# Designing a Nanobody Against a Flavobacteriaceae Histidine Kinase

Problem: What is the target, and how does the starting design sit on it?

Solution: The target is a histidine kinase from Flavobacteriaceae, possibly one domain of it. Histidine kinases are signalling proteins that pass on phosphate groups. The surface in play is mostly helical. It offers greasy residues (L10, I13, V20, F24, V27, I64), aromatic Y9 and Y71, polar H56 and N60, and charged D12, K23 and E78.

Target sequence: MEHVVDLAYLNDISGGNELVRNKFLQVVKVEFPQEKAAYFDLMKSKKNKEAAELVHKIKNKFGILGLNNGYQIAVDYEEGLKVEDYSLKTNFETVLTVVSNYIQKI

The binder is a nanobody, numbered sequentially along its chain.

Starting design: QVQLQESGGGLVQAGGSLRLSCAASGRTSIILAMGWFRQAPGKEREFVATIIWYSGKTYYTDSVKGRFTISRDNAKNTVYLQMNSLKPDDTAVYYCAALLLPTSGPSDPRDYDYWGQGTQVTVSS

Computed backbone of the complex, before any changes:
């Protein structure tokens, strides 16, 4: 499944103002690496409920970056973690890599 | 760092109207959106409406579409909720909330950073 960043939603909530849009992208660039690192730490400690809270925060970033398929994976994965269902773990972590690669370029 | 103060609640007969206000103070330049949630006795807090500060775009829960209107006054850092055609089911404490960071949508209370104290709206039959 392909995951391609699309800024249409972020542009819309920024009112078409490029400076405002770039301010929000900078927030993503600062916050996402910390959320990603925290997610992996929590998964290593098998703290599934706390990891689901990080997945919730991370999926918001998928959504604002227009990663709609990745967003839906994260919705399902968040619920799965609450019942120890890891079937979407690899799919979710693939989207983390897409975001990591994107924010390094901006 | 942001304070929210609701006003305008009260008792009204079914079919009537009320206008809620929420004034923001403090470091208001960081607000992305402001909105309203409501909580009836024995129920969870539910999304009512939100307005995006930079675009003016509005979002409503389905049960209030066509009856409620959210608006803003940028100069006063205030949002309003005009509630028309009120029904007894609209009876609740209404909370103003502020969203500081982008999210995929404005309807999840977990994403809002600041909350007011609430104002009671009671709609009698």
């Amino acid at each position: 499944m392909e995951h391609v960043v699309d800024l249409a939603y972020l542009n819309d909530i920024s009112g078409g103002n490029e400076l405002v849009r770039n301010k929000f992208l900078q927030v993503v660039k600062v916050e996402f690496p910390q959320e990603k690192a925290a997610y992996f730490d929590l998964m290593k400690s098998k703290k599934n409920k706390e990891a689901a809270e990080l997945v919730h925060k991370i999926k918001n970033k998928f959504g604002i970056l227009g990663l709609n398929n990745g967003y839906q994976i994260a919705v399902d994965y968040e619920e799965g973690l609450k019942v120890e269902d890891y079937s979407l773990k690899t799919n979710f972590e693939t989207v983390l890599t897409v975001v990591s690669n994107y924010i390094q370029k901006i | 760092q942001v304070q929210l103060q609701e006003s305008g609640g009260g008792l009204v007969q079914a079919g009537g109207s009320l206008r809620l206000s929420c004034a923001a103070s403090g470091r208001t330049s960081i607000i992305l959106a402001m909105g309203w949630f409501r909580q009836a006795p024995g129920k969870e807090r539910e999304f009512v409406a939100t307005i995006i500060w930079y675009s003016g775009k509005t979002y409503y829960t389905d049960s209030v579409k066509g009856r409620f209107t959210i608006s803003r006054d940028n100069a006063k850092n205030t949002v309003y909720l005009q509630m028309n055609s009120l029904k007894p089911d609209d009876t609740a404490v209404y909370y103003c909330a502020a969203l500081l960071l982008p999210t995929s949508g404005p309807s999840d209370p977990r994403d809002y950073d600041y909350w007011g104290q609430g104002t009671q709206v009671t709609v009698s039959s």

Everything here is computed, structures and outcomes alike: no binder was made or tested, and every effect on binding is a prediction.

In the starting model, CDR1 places L32 against target F24. In CDR2, I52 rests on I13, Y54 lies against S14, V20 and F24, and K57 forms a salt bridge with D12. CDR3 does the most. P102 touches L10, F24 and I64, while T103 makes a backbone hydrogen bond to Y9 and contacts N60. S104 hydrogen-bonds to N60 and Y71. R110 pairs with E78 and hydrogen-bonds to H56, though it also sits near the like-charged K59. D111 hydrogen-bonds to H56 and N60.

Each variant below is compared with the reference, meaning the best design so far.

## 1. T103→V/S104→I

Problem: Two neighbouring polar residues in CDR3 become greasy. Does the interface gain or lose?

Solution: The double mutation is predicted to boost binding, and it becomes the reference. V103 keeps the backbone hydrogen bond to Y9 and the contact with N60. I104 gives up the hydrogen bonds S104 made to N60 and Y71, and instead lies against Y9, G63 and Y71. L101, unchanged, now reaches V27. Greasy contact probably suits this spot better than the lost polar bonds, but the two mutations are not separated here.

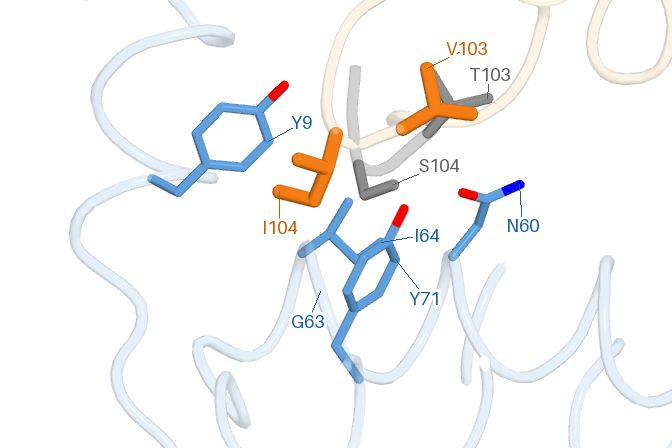
Close-up of T103→V/S104→I with target residues Y9, N60, G63, I64 and Y71; the old side chains are gray, the new ones orange and the target blue. Here and below, any dashes link polar atoms that lie close in one sampled model; only those that persist from model to model count as bonds in the text.

## 2. G105→N

Problem: G105, next along CDR3, has no steady contact with the target. What happens when it becomes asparagine?

Solution: The modelled interface improves, and N105 is carried forward. The contacts don't say why, since N105 has no steady target contact either. The benefit is a prediction without a visible cause.

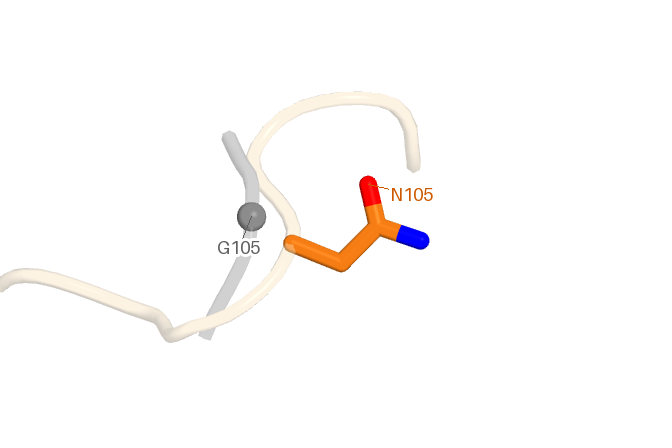
Close-up of G105→N, with no target residue near enough to be drawn.

## 3. V103→N/I104→G/R110→E

Problem: What if the two greasy CDR3 residues are replaced by asparagine and glycine, while R110, the partner of target E78, has its charge reversed?

Solution: Binding is predicted to diminish severely, so the reference stands. N103 loses the backbone bond to Y9 and only grazes N60. G104 has no side chain to cover G63, though its backbone bonds to Y9. E110 no longer pairs with E78, and L101 lets go of V27. The whole pose shifts. Lost greasy surface and a lost charge pair probably both matter, but this variant can't apportion the blame.

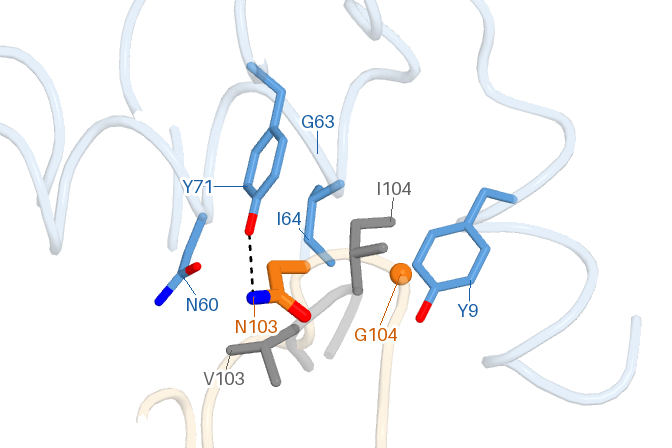
Close-up of V103→N/I104→G with target residues Y9, N60, G63, I64 and Y71.

## 4. Y54→N

Problem: Y54 in CDR2 lies over target S14 and V20. Can a small polar side chain take its place?

Solution: This mutation is predicted to diminish binding, and Y54 stays. N54 makes only faint contact with I13, S14, G15 and V20. P102 picks up L10, but L101 loses K61 and I64. The likely reason is size: asparagine lacks the broad aromatic ring that covers this patch.

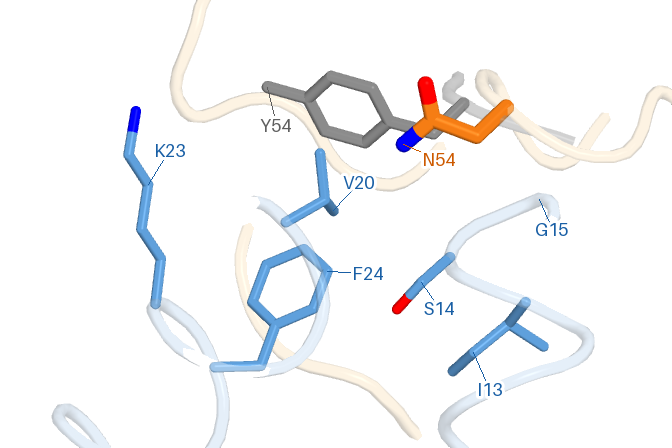
Close-up of Y54→N with target residues I13, S14, G15, V20, K23 and F24.

## 5. V103→I/I104→V

Problem: Suppose the greasy pair in CDR3 trades places, with the larger side chain now first. Does the order matter?

Solution: The modelled interface deteriorates, and V103 and I104 are kept. At the mutated positions little seems wrong: I103 retains its backbone bond to Y9 and its contact with N60, and V104 touches Y9, G63 and also Y71. The visible loss is next door, where L101 leaves K61 and I64. The swap may disturb that neighbour, though the contacts don't show which mutation is responsible.

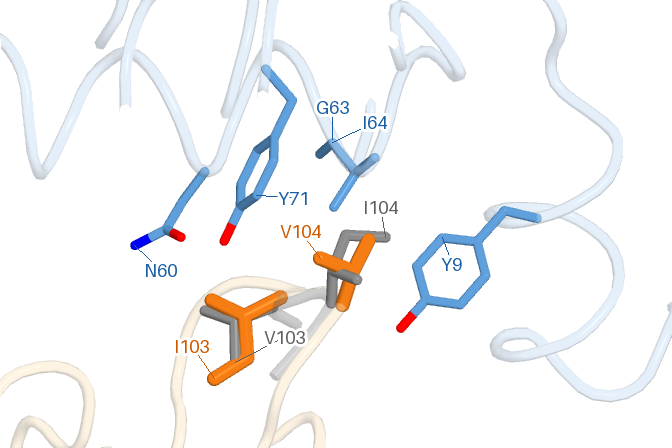
Close-up of V103→I/I104→V with target residues Y9, N60, G63, I64 and Y71.

## 6. L32→F/S55→I

Problem: L32 in CDR1 touches target F24, and S55 in CDR2 touches I13. Do a ring at 32 and a greasier residue at 55 help?

Solution: Predicted binding is essentially unchanged, so the reference is not replaced. F32 reaches both I13 and F24, and I55 stays on I13. I30 gains K23 and F24, and P102 gains L10. Against that, S29 loses its backbone bond to K23, I52 leaves I13, and K57 drops its salt bridge with D12. Gains and losses plausibly cancel.

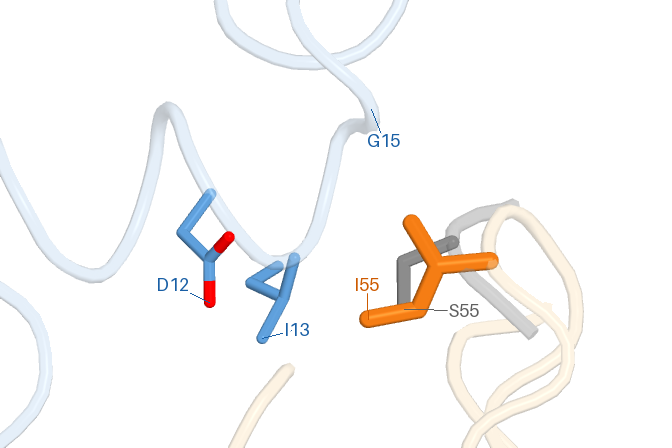
Close-up of S55→I with target residues D12, I13 and G15.

## 7. P102→V

Problem: P102 in CDR3 leans on target I13. Is valine, also greasy, an adequate substitute?

Solution: No, according to the model: this single mutation is predicted to diminish binding greatly, and P102 remains. V102 loses the contact with I13 but gains a backbone hydrogen bond to Y9. That modest exchange doesn't account for so large a drop. Proline is more rigid than valine, so a change in loop shape is possible, but that is only an inference.

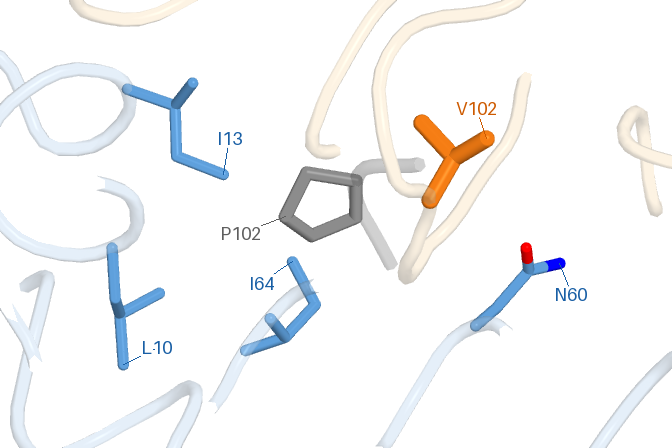
Close-up of P102→V with target residues L10, I13, N60 and I64.

## 8. V103→P/I104→S

Problem: What follows if position 103 takes a proline and position 104 returns to serine?

Solution: The predicted interface deteriorates drastically, and the reference is unchanged. The model no longer places the binder reliably, so there are no new contacts to interpret. Proline has no backbone NH to donate in a hydrogen bond, and serine offers little greasy surface for Y9 and G63. Either could contribute, and the variant doesn't tell them apart.

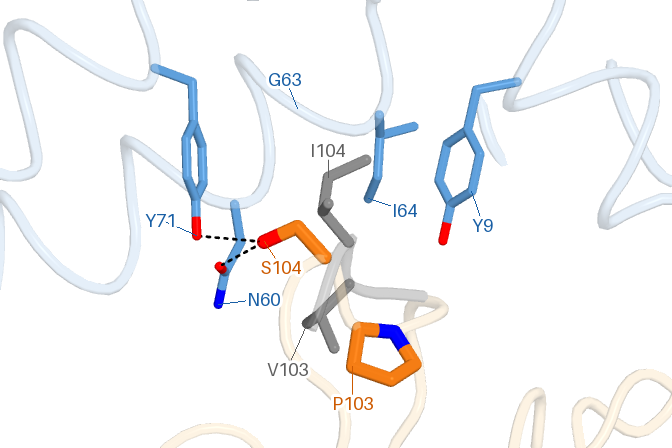
Close-up of V103→P/I104→S with target residues Y9, N60, G63, I64 and Y71.

## 9. Y54→F/V103→I

Problem: Phenylalanine keeps the ring of Y54 but drops its hydroxyl. How does it fare alongside isoleucine at 103?

Solution: The pair is predicted to weaken binding, and neither mutation is kept. Yet F54 still covers S14 and V20 and adds F24, while I103 preserves the backbone bond to Y9 and the contact with N60. The listed contacts therefore don't explain the decline, and which mutation causes it stays open.

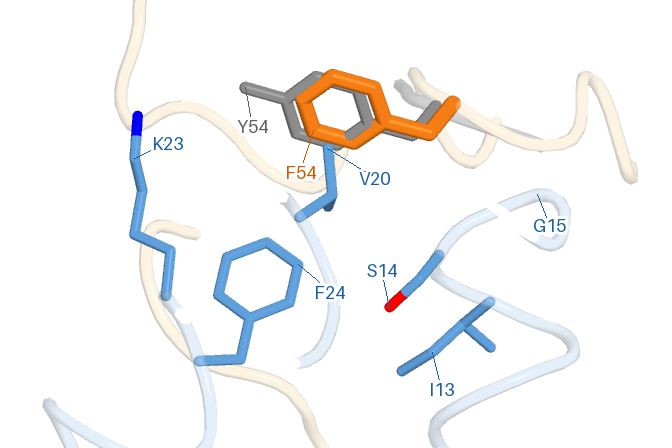
Close-up of Y54→F with target residues I13, S14, G15, V20, K23 and F24.

## 10. L32→F/I52→D/S55→I

Problem: The pair from variant 6 returns with a third mutation, which puts an acid at position 52, near target I13. What does the acid change?

Solution: The modelled interface improves markedly, and all three mutations enter the reference. F32 again meets I13 and F24, and I55 holds I13. D52 itself only grazes I13, while K57 loses its salt bridge with D12 and L101 loses K61. Because F32 and I55 without D52 leave the prediction about level, the gain depends on D52 in their company. The contacts don't reveal how it arises.

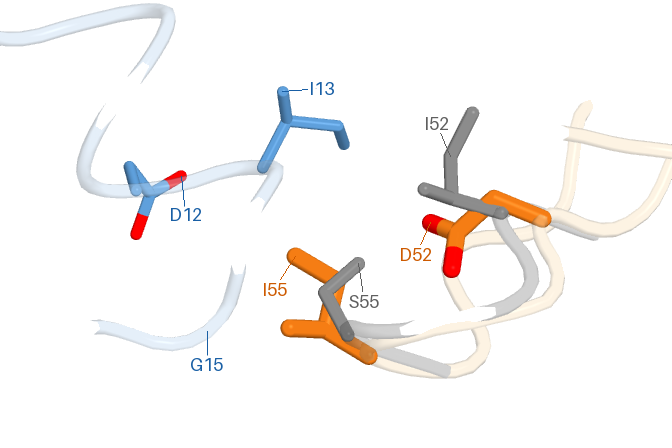
Close-up of I52→D/S55→I with target residues D12, I13 and G15.

## 11. D52→L/I104→N

Problem: Position 52 becomes greasy again, and I104, which now lies against Y9, G63 and Y71, becomes polar. Can the interface absorb both?

Solution: Binding is predicted to fall sharply, and D52 and I104 are retained. L52 touches I13 as lightly as D52 did. N104 has only weak contact with its three former partners. L101 regains K61 but loses F24, and D108 and D111 both come away from H56. A polar side chain probably fits poorly at 104, though the share due to D52→L is unknown.

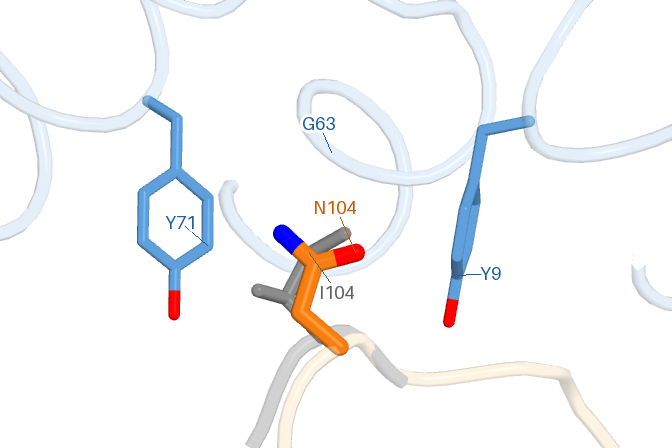
Close-up of I104→N with target residues Y9, G63 and Y71.

## 12. R110→E

Problem: R110 pairs with target E78 and hydrogen-bonds to H56. What does reversing its charge do on its own?

Solution: The mutation is predicted to diminish binding, and R110 is kept. E110 loses both the hydrogen bond and the salt bridge, and now sits near E78 with the same charge. D108 and D111 also lose their packing against H56. Repulsion in place of attraction is the likely reason.

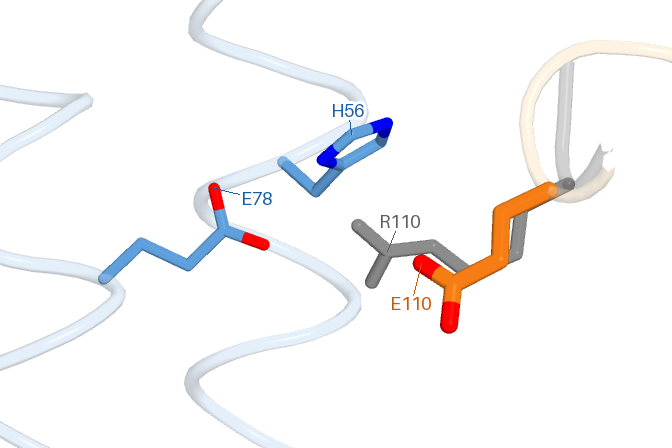
Close-up of R110→E with target residues H56 and E78.

## 13. I104→F/N105→Y/D111→Y

Problem: Three aromatic residues enter CDR3 together. Does more ring surface mean a better interface?

Solution: Far from it: the modelled interface deteriorates heavily, and the reference stands. F104 keeps Y9, G63 and Y71 and adds a backbone bond to N60, and Y105 reaches Y71. Y111 still touches H56 and N60 but loses D111's hydrogen bonds to both, and P102 leaves I64. The loss of those polar bonds may weigh most, but the three mutations are not separated.

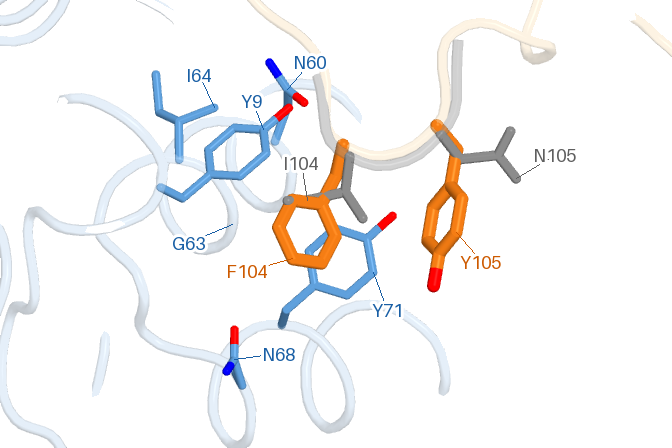
Close-up of I104→F/N105→Y with target residues Y9, N60, G63, I64, N68 and Y71.

## 14. F32→P/L100→M/I104→F

Problem: Here proline replaces the ring at 32, methionine replaces L100, which has only slight contact with F24, and phenylalanine returns at 104. What is the result?

Solution: Predicted binding drops, and none of the three is adopted. P32 keeps F24 but loses I13. M100 changes little, and F104 holds the same three partners as I104. Elsewhere, Y54 loses a hydrogen bond to K23, P102 leaves I64, and D108 leaves H56. Proline's smaller greasy surface may contribute, but the cause is not isolated.

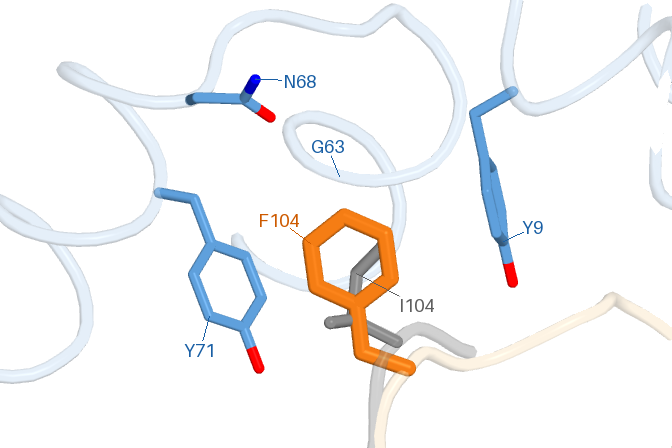
Close-up of I104→F with target residues Y9, G63, N68 and Y71.

## 15. I104→L/D111→N

Problem: Leucine is as greasy as isoleucine, and asparagine is D111 without the charge. Do such close relatives behave alike?

Solution: Roughly so: the prediction barely moves, and the reference is retained. L104 keeps Y9, G63 and Y71. N111 keeps the hydrogen bonds to H56 and N60 but packs less against H56. D108 leaves H56, and R110 comes near like-charged K59. Similar size and polarity probably explain the tolerance.

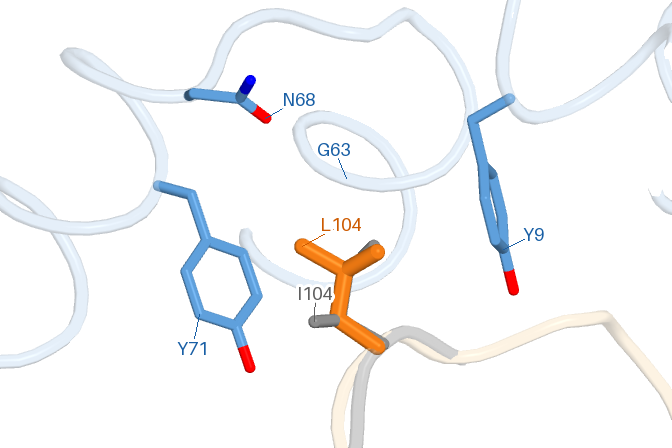
Close-up of I104→L with target residues Y9, G63, N68 and Y71.

## 16. F32→E

Problem: F32 lies against I13 and F24. Can a charged side chain serve there?

Solution: The mutation is predicted to diminish binding, so F32 stays. E32 still touches F24 but loses I13, and P102 loses I64. A charge beside greasy residues is the probable cost.

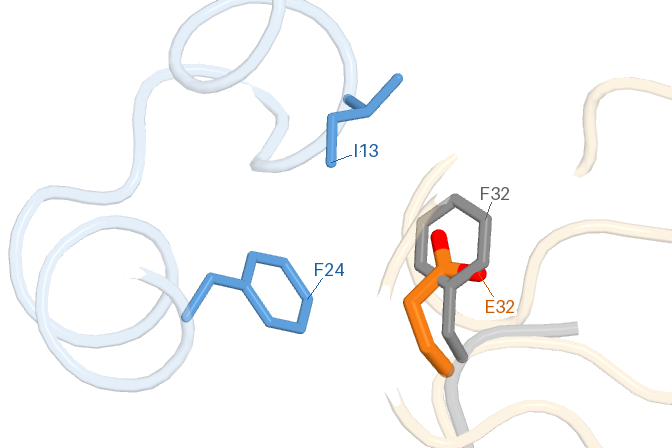
Close-up of F32→E with target residues I13 and F24.

## The best design

Problem: Which design comes out on top?

Solution: The reference set by variant 10, carrying L32→F, I52→D, S55→I, T103→V, S104→I and G105→N, is predicted to bind far better than the starting design.

Final design: QVQLQESGGGLVQAGGSLRLSCAASGRTSIIFAMGWFRQAPGKEREFVATIDWYIGKTYYTDSVKGRFTISRDNAKNTVYLQMNSLKPDDTAVYYCAALLLPVINPSDPRDYDYWGQGTQVTVSS

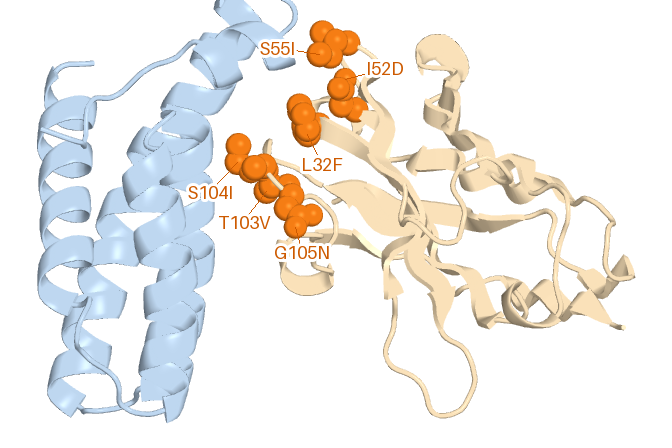
The whole final complex, with the target pale blue, the binder pale orange and the side chains that differ from the start shown as orange spheres.

## What this target wants from a binder

Problem: What do the predictions favor?

Solution: They favor a greasy CDR3 centre. Position 104 wants isoleucine or leucine against Y9, G63 and Y71; serine, glycine and asparagine all appear in variants that fall sharply, though always with other mutations. Valine at 103 keeps the backbone bond to Y9, and isoleucine there appears only in weaker pairs. P102 is best left alone, as is L101, which was never mutated but touches F24, V27 and I64.

At the edge of CDR3, position 110 wants a positive charge for E78, and an acid there is best avoided. Position 111 wants a side chain that hydrogen-bonds to H56 and N60, either aspartate or, apparently, asparagine.

In CDR1 and CDR2, position 32 wants a greasy side chain for F24 and I13, not a charge. Position 54 wants tyrosine over V20 and F24 rather than a small polar residue; phenylalanine was tried only in a pair. Aspartate at 52 is favored alongside F32 and I55, and asparagine at 105 over glycine, both for reasons the contacts leave unexplained.